Mutating a helical minibinder against MoaE

The starting design was a 63-residue minibinder with three helices, modelled against MoaE, the catalytic subunit of molybdopterin synthase, from Alteromonadales.

Target sequence: MKNPTTLISIQEHDFDIACEYSKIRKYTQSDGAIVTFTGLVRELTKRGNLRYMELEHYPGMTEKSLMKICKKAREIWPIGIINIIHRTGRLTPDEQIVFVGVSSQHRKAAFASTEYIMDFLKTNAPFWKKEVTLEGEFWVESKSSDKQKADEWLSSD

Starting binder sequence: SKYGKEFKKEMLKLFSKEELIEFAEILAKELEERKGNPEAREIVLAHAESFLEVAKEVLEERQ

Backbone model:
Amino acid sequence: MKNPTTLISIQEHDFDIACEYSKIRKYTQSDGAIVTFTGLVRELTKRGNLRYMELEHYPGMTEKSLMKICKKAREIWPIGIINIIHRTGRLTPDEQIVFVGVSSQHRKAAFASTEYIMDFLKTNAPFWKKEVTLEGEFWVESKSSDKQKADEWLSSD
Amino acid sequence: SKYGKEFKKEMLKLFSKEELIEFAEILAKELEERKGNPEAREIVLAHAESFLEVAKEVLEERQ
Repeated sequence: MKNPTTLISIQEHDFDIACEYSKIRKYTQSDGAIVTFTGLVRELTKRGNLRYMELEHYPGMTEKSLMKICKKAREIWPIGIINIIHRTGRLTPDEQIVFVGVSSQHRKAAFASTEYIMDFLKTNAPFWKKEVTLEGEFWVESKSSDKQKADEWLSSD
Repeated sequence: SKYGKEFKKEMLKLFSKEELIEFAEILAKELEERKGNPEAREIVLAHAESFLEVAKEVLEERQ
């Protein structure tokens, strides 16, 4: 019997990894593998030591994009439960930022689908951030976008 | 890294034309809501331009 449960939360408050893992265990009856990934805020950045970051996203777009990616992952791999938490707002070094947990009957499917979802979160999920360091405040997006924006400002003068 | 325009393009292929239009409308609304914050508005504009470039390519290839 397929377990179609996909849990997605975009939230400001922290989360308990043990609780989120238990949700996966609670919903799955027959899966033999669970893979989890937790992303943390790194203190050292290329622009200096981070004091905090502020994460923003596009409500509606974020959730629909994640659901679509989860649906696509289920077409590729035999997946039981998917549980995704992504934080927004102000985060300080060493705080949890993202949790992805996936169950499957097959170890390789659990690993592959977790990586697929994380690859999406790194490239196409509509999150954007401002890093605040001892050297100043910096909005972080794709490197090509940063250069293009600077060039456009210079040209308009 | 391994995440470039081609990877973004492959991911956008997962969405219908209607979904891509909805995303464009969300980005346009965000631009209006942030008109009092020029720095944030410029970031949202960059996201919208990048999204539209790739989305147009995806839709053209479906023809």

The binder's opening loop lay against the target's D119 and T123, and its first helix reached K68, K72 and N124. Its second helix ran across the target's Y58, M61 and K64, while its third covered W128 and W139. Every structure and effect described here was computed rather than measured, by predicting complexes and comparing how their interfaces scored. Each candidate was built from the best design so far, called the parent, and judged against it. Mutations always refer to the binder.

The first candidate carried F7V, F15S, E30R and E49Y, and predicted binding was much weaker. The binder took a different pose, with R30 forming a salt bridge to the target's E56. However, V7 left the target's D119 and T123 for S65, and S15 only grazed the surface where phenylalanine had covered S65 and K68. The new charge pair apparently could not offset shrinking two aromatic side chains.

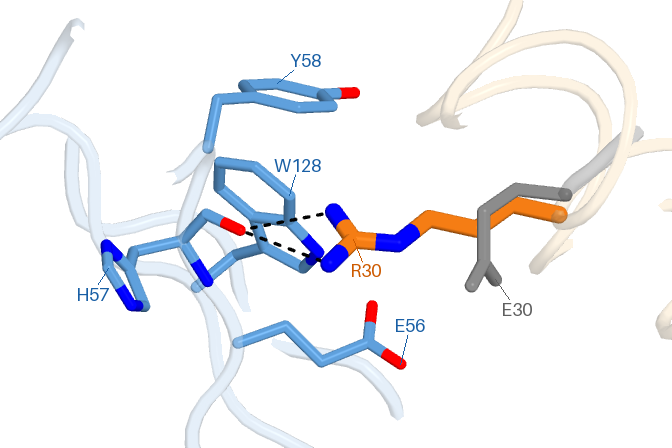
E30R near target E56, H57 and Y58, with the parent laid onto the new pose, the old side chain gray, the new one orange and target residues blue. Each close-up shows one of several predicted models, with close polar atoms joined by dashes; the text goes by what most predictions agree on, which may be fewer bonds.

With E22G, F23A, L27Y and E42G, predicted affinity fell sharply, and no reliable pose emerged. In the parent, E22 had paired with the target's K64, while F23 and L27 shared M61. These contacts were all put at risk, and glycine also tends to loosen helices.

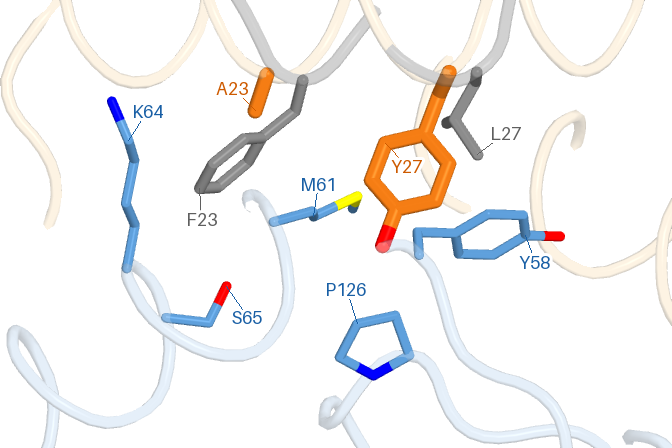
L27Y and F23A laid onto the parent's pose, near target Y58, M61 and K64.

F15P, E19N, L27F and A40G were computed to be highly unfavorable. In a shifted pose, F27 still touched the target's Y58 and M61, but P15, N19 and G40 made no stable contact. Losing both the packing and the salt bridge at the target's K68 was a plausible cause.

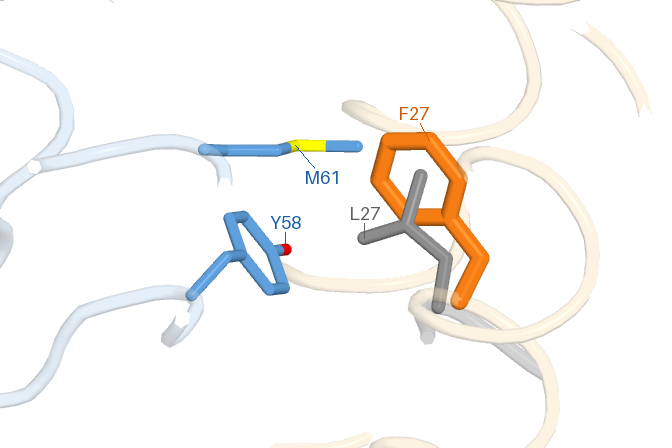
L27F beside target Y58 and M61, with the parent laid onto the new pose.

The candidate with F23Y, L27M, E30L and A46P was far inferior by the score and could not be placed with confidence. Three mutations altered side chains facing the target's Y58 or M61. The fourth put proline inside the third helix, where its lack of a backbone NH may have disrupted the fold.

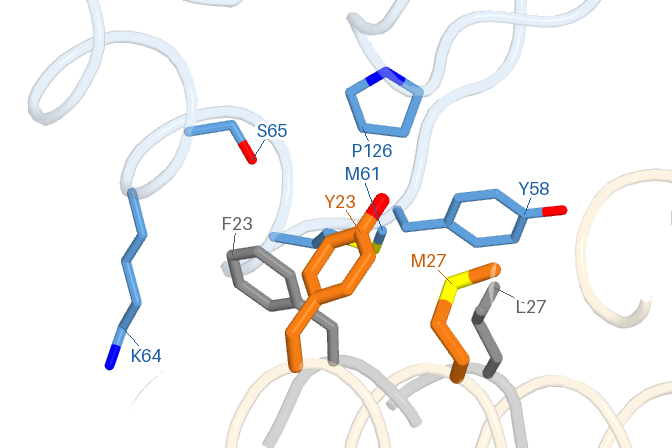
F23Y and L27M laid onto the parent's pose, near target Y58, M61 and K64.

F7Y, A40Y, A46M and E49D were predicted to be very harmful, leaving the pose uncertain. F7, which had rested on the target's D119 and T123, gained only a hydroxyl. A40 had sat against the target's W128, where a tyrosine may not have fitted.

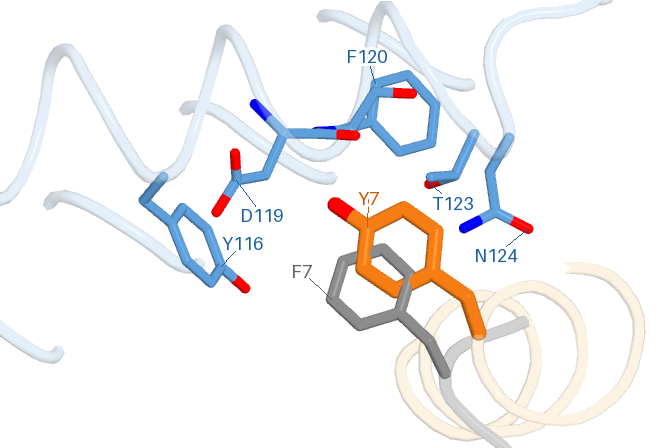
F7Y laid onto the parent's pose, near target D119 and T123.

Predicted binding was much weaker with K2L, F23A, E42P and V44E, which gave no dependable pose. V44 had packed on the target's Y58 and W128, an aromatic patch where burying a charge would probably be costly. The candidate also removed F23's ring and introduced a helical proline.

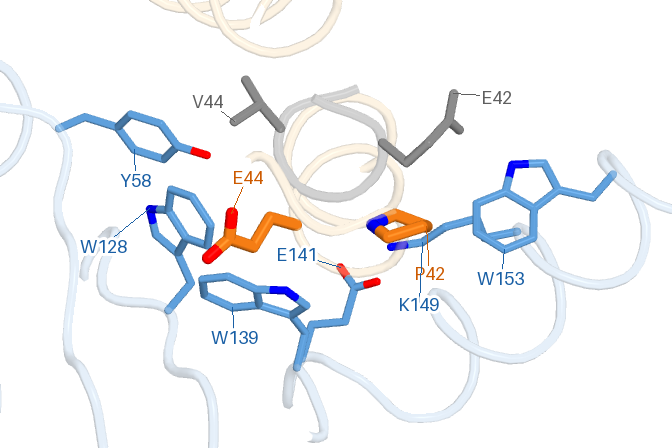
V44E and E42P laid onto the parent's pose, near target Y58, W128 and W139.

Next came L14G, L27I, R34N and I43F, and predicted affinity fell steeply. No convincing placement was found. R34 had paired with the target's E56, a charge interaction that asparagine could not reproduce. The other mutations reshaped packing all along the site, from the target's K68 and K72 to W139.

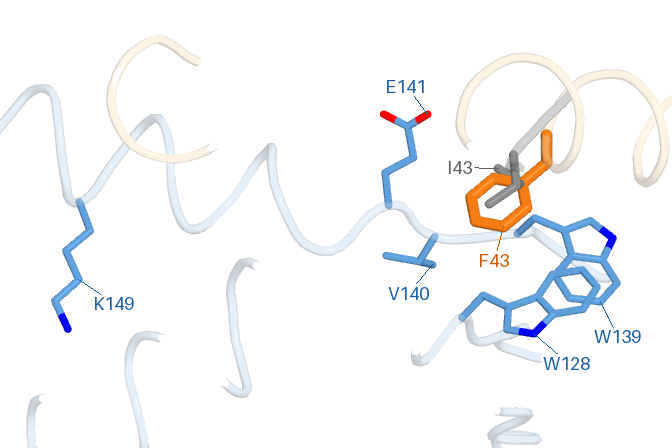
I43F near target W128 and W139.

K2P, L14G, R34N and V44T were computed to be strongly unfavorable, again without a trustworthy pose. Threonine kept valine's shape but offered a hydroxyl to the target's Y58 and W128. Because L14G and R34N appeared together both here and in the previous candidate, their effects could not be separated.

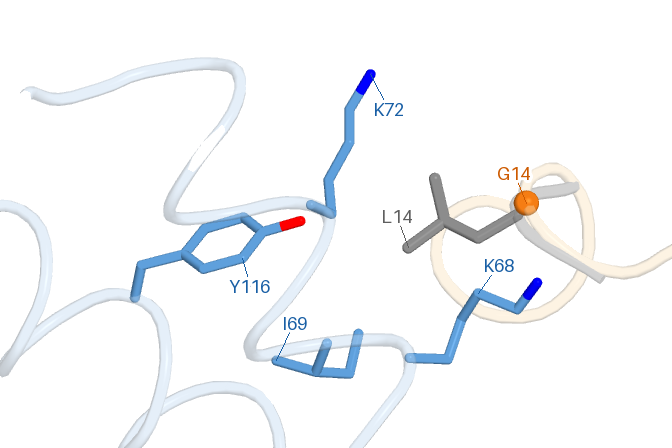
L14G laid onto the parent's pose, near target K68 and K72.

F23W, E42A, I43L and V44P made a design far inferior by the score, with an unresolved pose. Tryptophan may have crowded the space F23 had filled beside the target's M61 and K64. Proline at binder position 44 could also have bent the helix covering the target's W128.

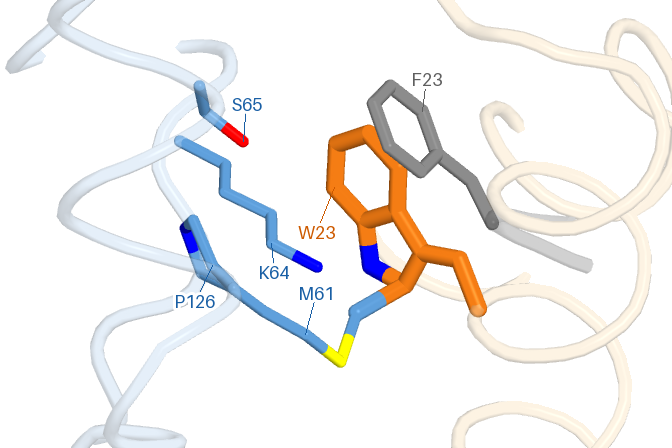
F23W near target M61 and K64.

For F23N, A40K, V44A and A46R, predicted binding was much weaker and the placement unreliable. The mutations withdrew hydrophobic surface from the target's M61 and Y58 and put a long, charged side chain where alanine had met W128. Any of these could have contributed.

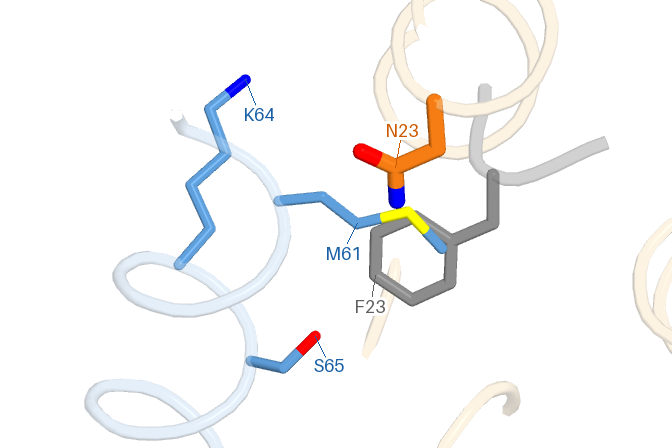
F23N near target M61 and K64.

With S1D, K5F, L27F and I43R, predicted affinity rose. The pose shifted, and F5 packed on the target's W128, whereas lysine had made no lasting contact. R43 kept isoleucine's contact with the target's W139 and took over the E56 salt bridge from R34. F27 lay on the target's Y58 and M61, and D1 merely brushed E141. The binder's R34 and V44 left W128, while its F7 reached M61 and its M11 reached P126.

The gain may have come from bringing the opening loop's rings onto the target's hydrophobic patch, though no mutation was tested alone. All four were carried forward in the new parent.

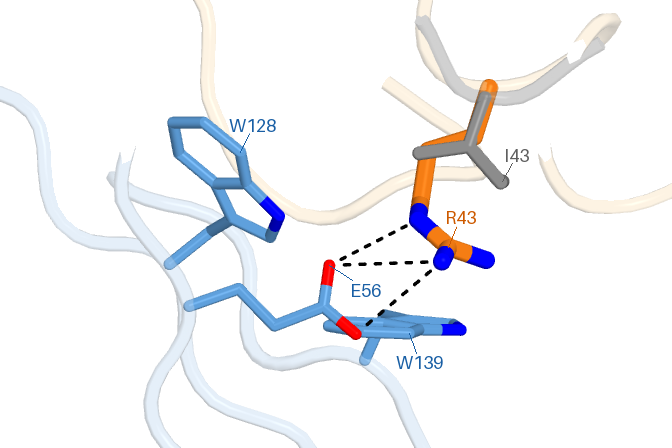
I43R near target E56, W128 and W139, with the parent laid onto the new pose.

D1E, K8R, L14I and E22I were predicted to be very harmful, and no clear pose remained. E22I removed the charge paired with the target's K64. The other changes were chemically modest, although K8 had hydrogen-bonded to the target's T123 backbone and L14 had packed on K68 and K72.

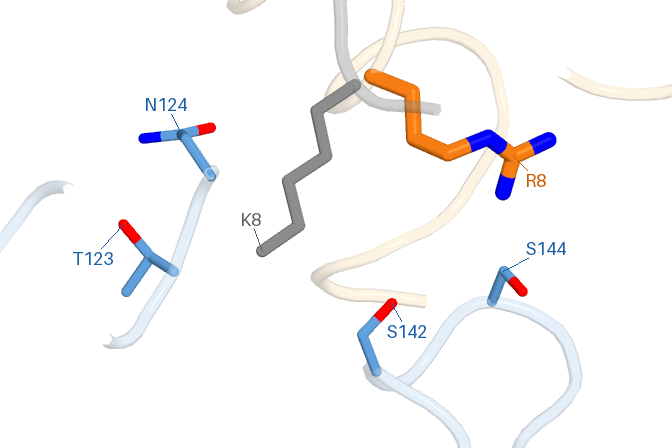
K8R laid onto the parent's pose, near target T123 and N124.

The set F5L, F7D, L14Q and F23I was predicted to be harmless, leaving the ranking about level. In a shifted pose, L5 touched the target's W128 and also M61, which D7 had left. I23 stayed on the target's M61, and Q14 made a backbone hydrogen bond with K68. Hydrophobic substitutes thus seemed able to cover the patch, but the parent was retained.

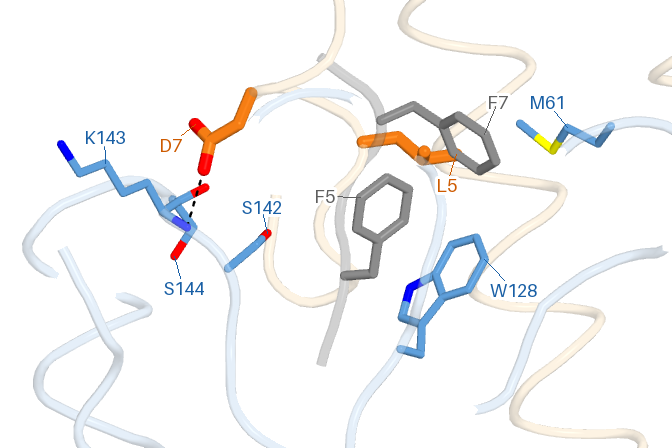
F5L and F7D near target M61, W128 and S142, with the parent laid onto the new pose.

Predicted affinity fell a long way with M11I, E19K, F23N and F27N, and the binder had no confident placement. M11 had lain on the target's N124 and P126. Two polar asparagines replaced the rings around the target's M61, while K19 put a positive charge where glutamate had paired with K68. Both changes probably worked against this surface.

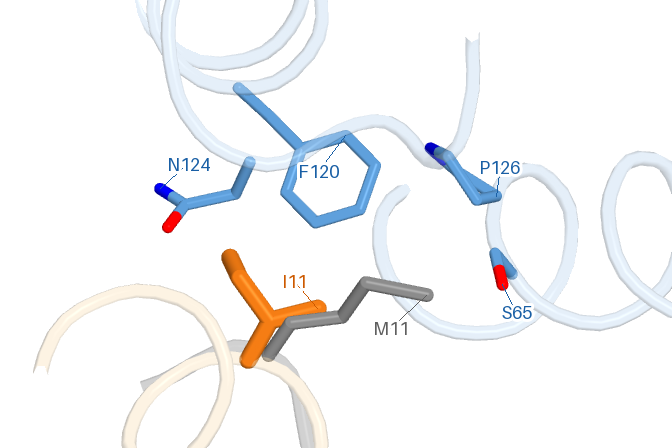
M11I laid onto the parent's pose, near target N124 and P126.

D1K, K2P, L14G and E30S were computed to be favorable. K1 and P2 made no persistent contact, and S30 stayed against the target's Y58. G14 traded leucine's packing on the target's K68 and K72 for a backbone hydrogen bond with K68. The binder's F5 also reached N124, and its I26 reached Y58. Smaller side chains may have let the binder settle more snugly.

This candidate became the parent. Like L27F before it, L14G had also appeared in much poorer designs, so a group's outcome was no verdict on each member.

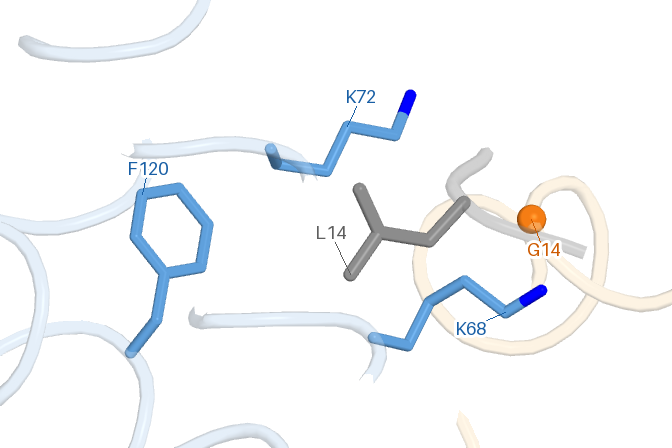
L14G near target K68 and K72.

E10S, E22S, S30A and H47F gave weaker predicted binding. F47 still packed on the target's Y58 and W128 but could not make histidine's hydrogen bonds to them. S22 lost the salt bridge with the target's K64, and S10 no longer touched L154, while A30 stayed on Y58. The lost polar interactions offered a likely explanation.

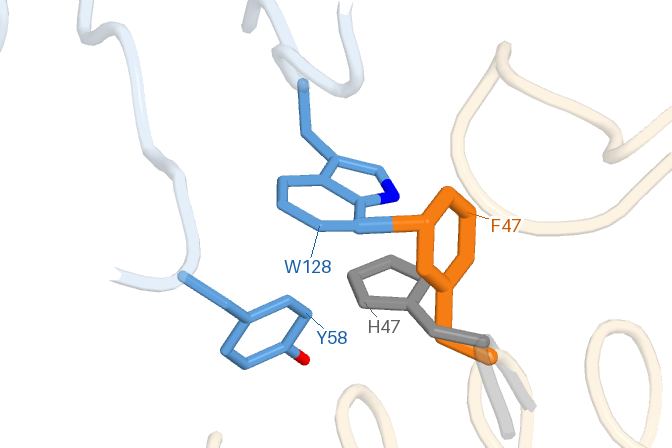
H47F beside target Y58 and W128.

The combination of F7L, F15Y, E19R and V44A was far inferior by the score. L7 lost phenylalanine's contacts with the target's M61, P126 and W128, and A44 scarcely reached Y58. Y15 kept the target's K68 but left K64 and S65, while R19 touched K64 instead of pairing with K68. Since aspartate had been tolerated at binder position 7 in different company, losing that ring was probably not the whole story.

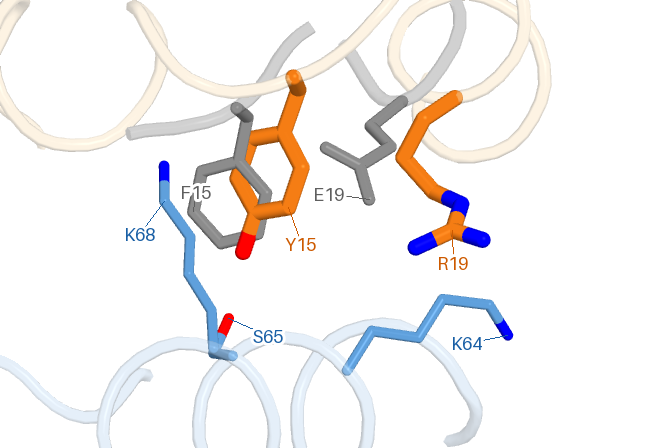
F15Y and E19R near target K64, S65 and K68.

F5R, K8Y, F23A and F27L were computed to be very unfavorable, with no credible pose. K8Y removed a positive charge close to the target's K147, which might have helped by itself. But F5 had covered the target's N124, A125, P126 and W128, and F23 and F27 had shared M61, so much hydrophobic packing was at stake.

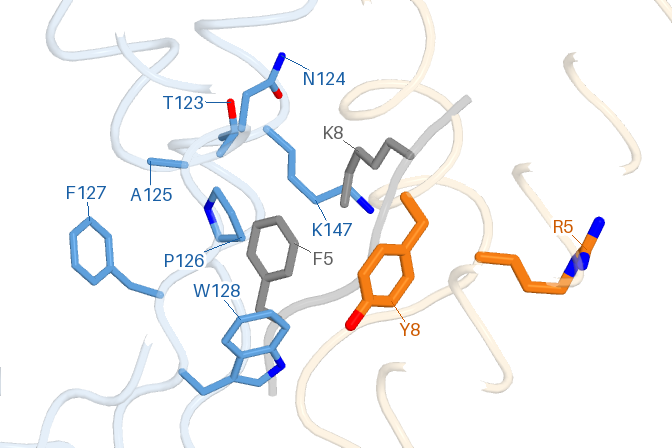
F5R and K8Y laid onto the parent's pose, near target P126, W128 and K147.

With K1Q, Y3F, M11N and S16T, predicted affinity was essentially unchanged. Q1 hydrogen-bonded to the backbone of the target's L40, and F3 touched K129 where tyrosine had touched W139. N11 kept the target's N124 but left P126, and T16 stayed clear of the interface. These peripheral exchanges seemed to balance out, and the parent stood.

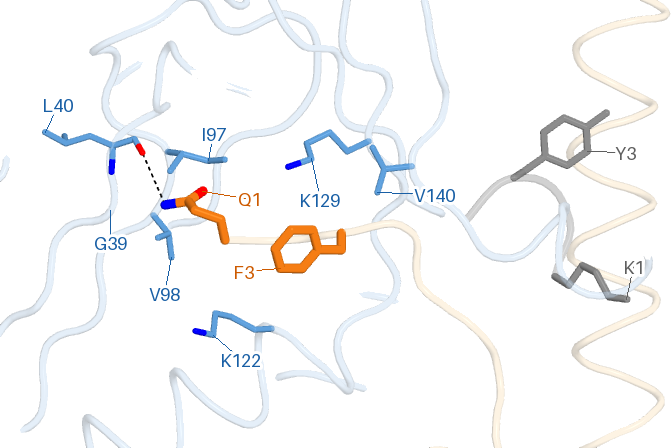
Y3F and K1Q near target L40 and K129, with the parent laid onto the new pose.

The best design therefore differed from the start by S1K, K2P, K5F, L14G, L27F, E30S and I43R. Its predicted binding was much stronger than the start's, and its interface was modelled with confidence.

Final binder sequence: KPYGFEFKKEMLKGFSKEELIEFAEIFAKSLEERKGNPEARERVLAHAESFLEVAKEVLEERQ

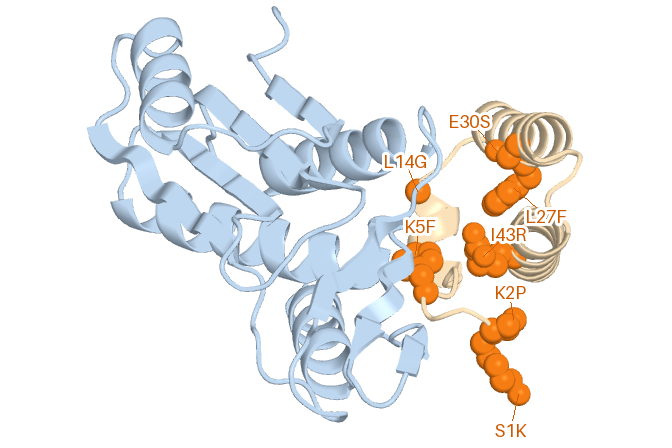
The final complex, with the target pale blue, the binder pale orange and side chains that differ from the start as orange spheres.

The predictions favored hydrophobic cover over the target's Y58, M61, P126 and W128. Phenylalanines at binder positions 5, 7, 23 and 27 supplied much of it, helped by I26 and V44, although leucine at 5 and isoleucine at 23 were tolerated in one combination. Around that patch, the favored binder placed glutamates at 19 and 22 against the target's K68 and K64, with F15 packed alongside. It also used arginine at 43 for the target's E56 and W139, and a hydrogen-bonding histidine at 47 for Y58 and W128. Small residues suited binder positions 14 and 30 in the final pose.

The predictions argued against alanine or polar residues at binder position 23, asparagine at 27, replacing V44 or F15, removing either glutamate's charge, and putting proline inside the third helix. Because mutations always came in groups, these preferences remain inferences about computed binding.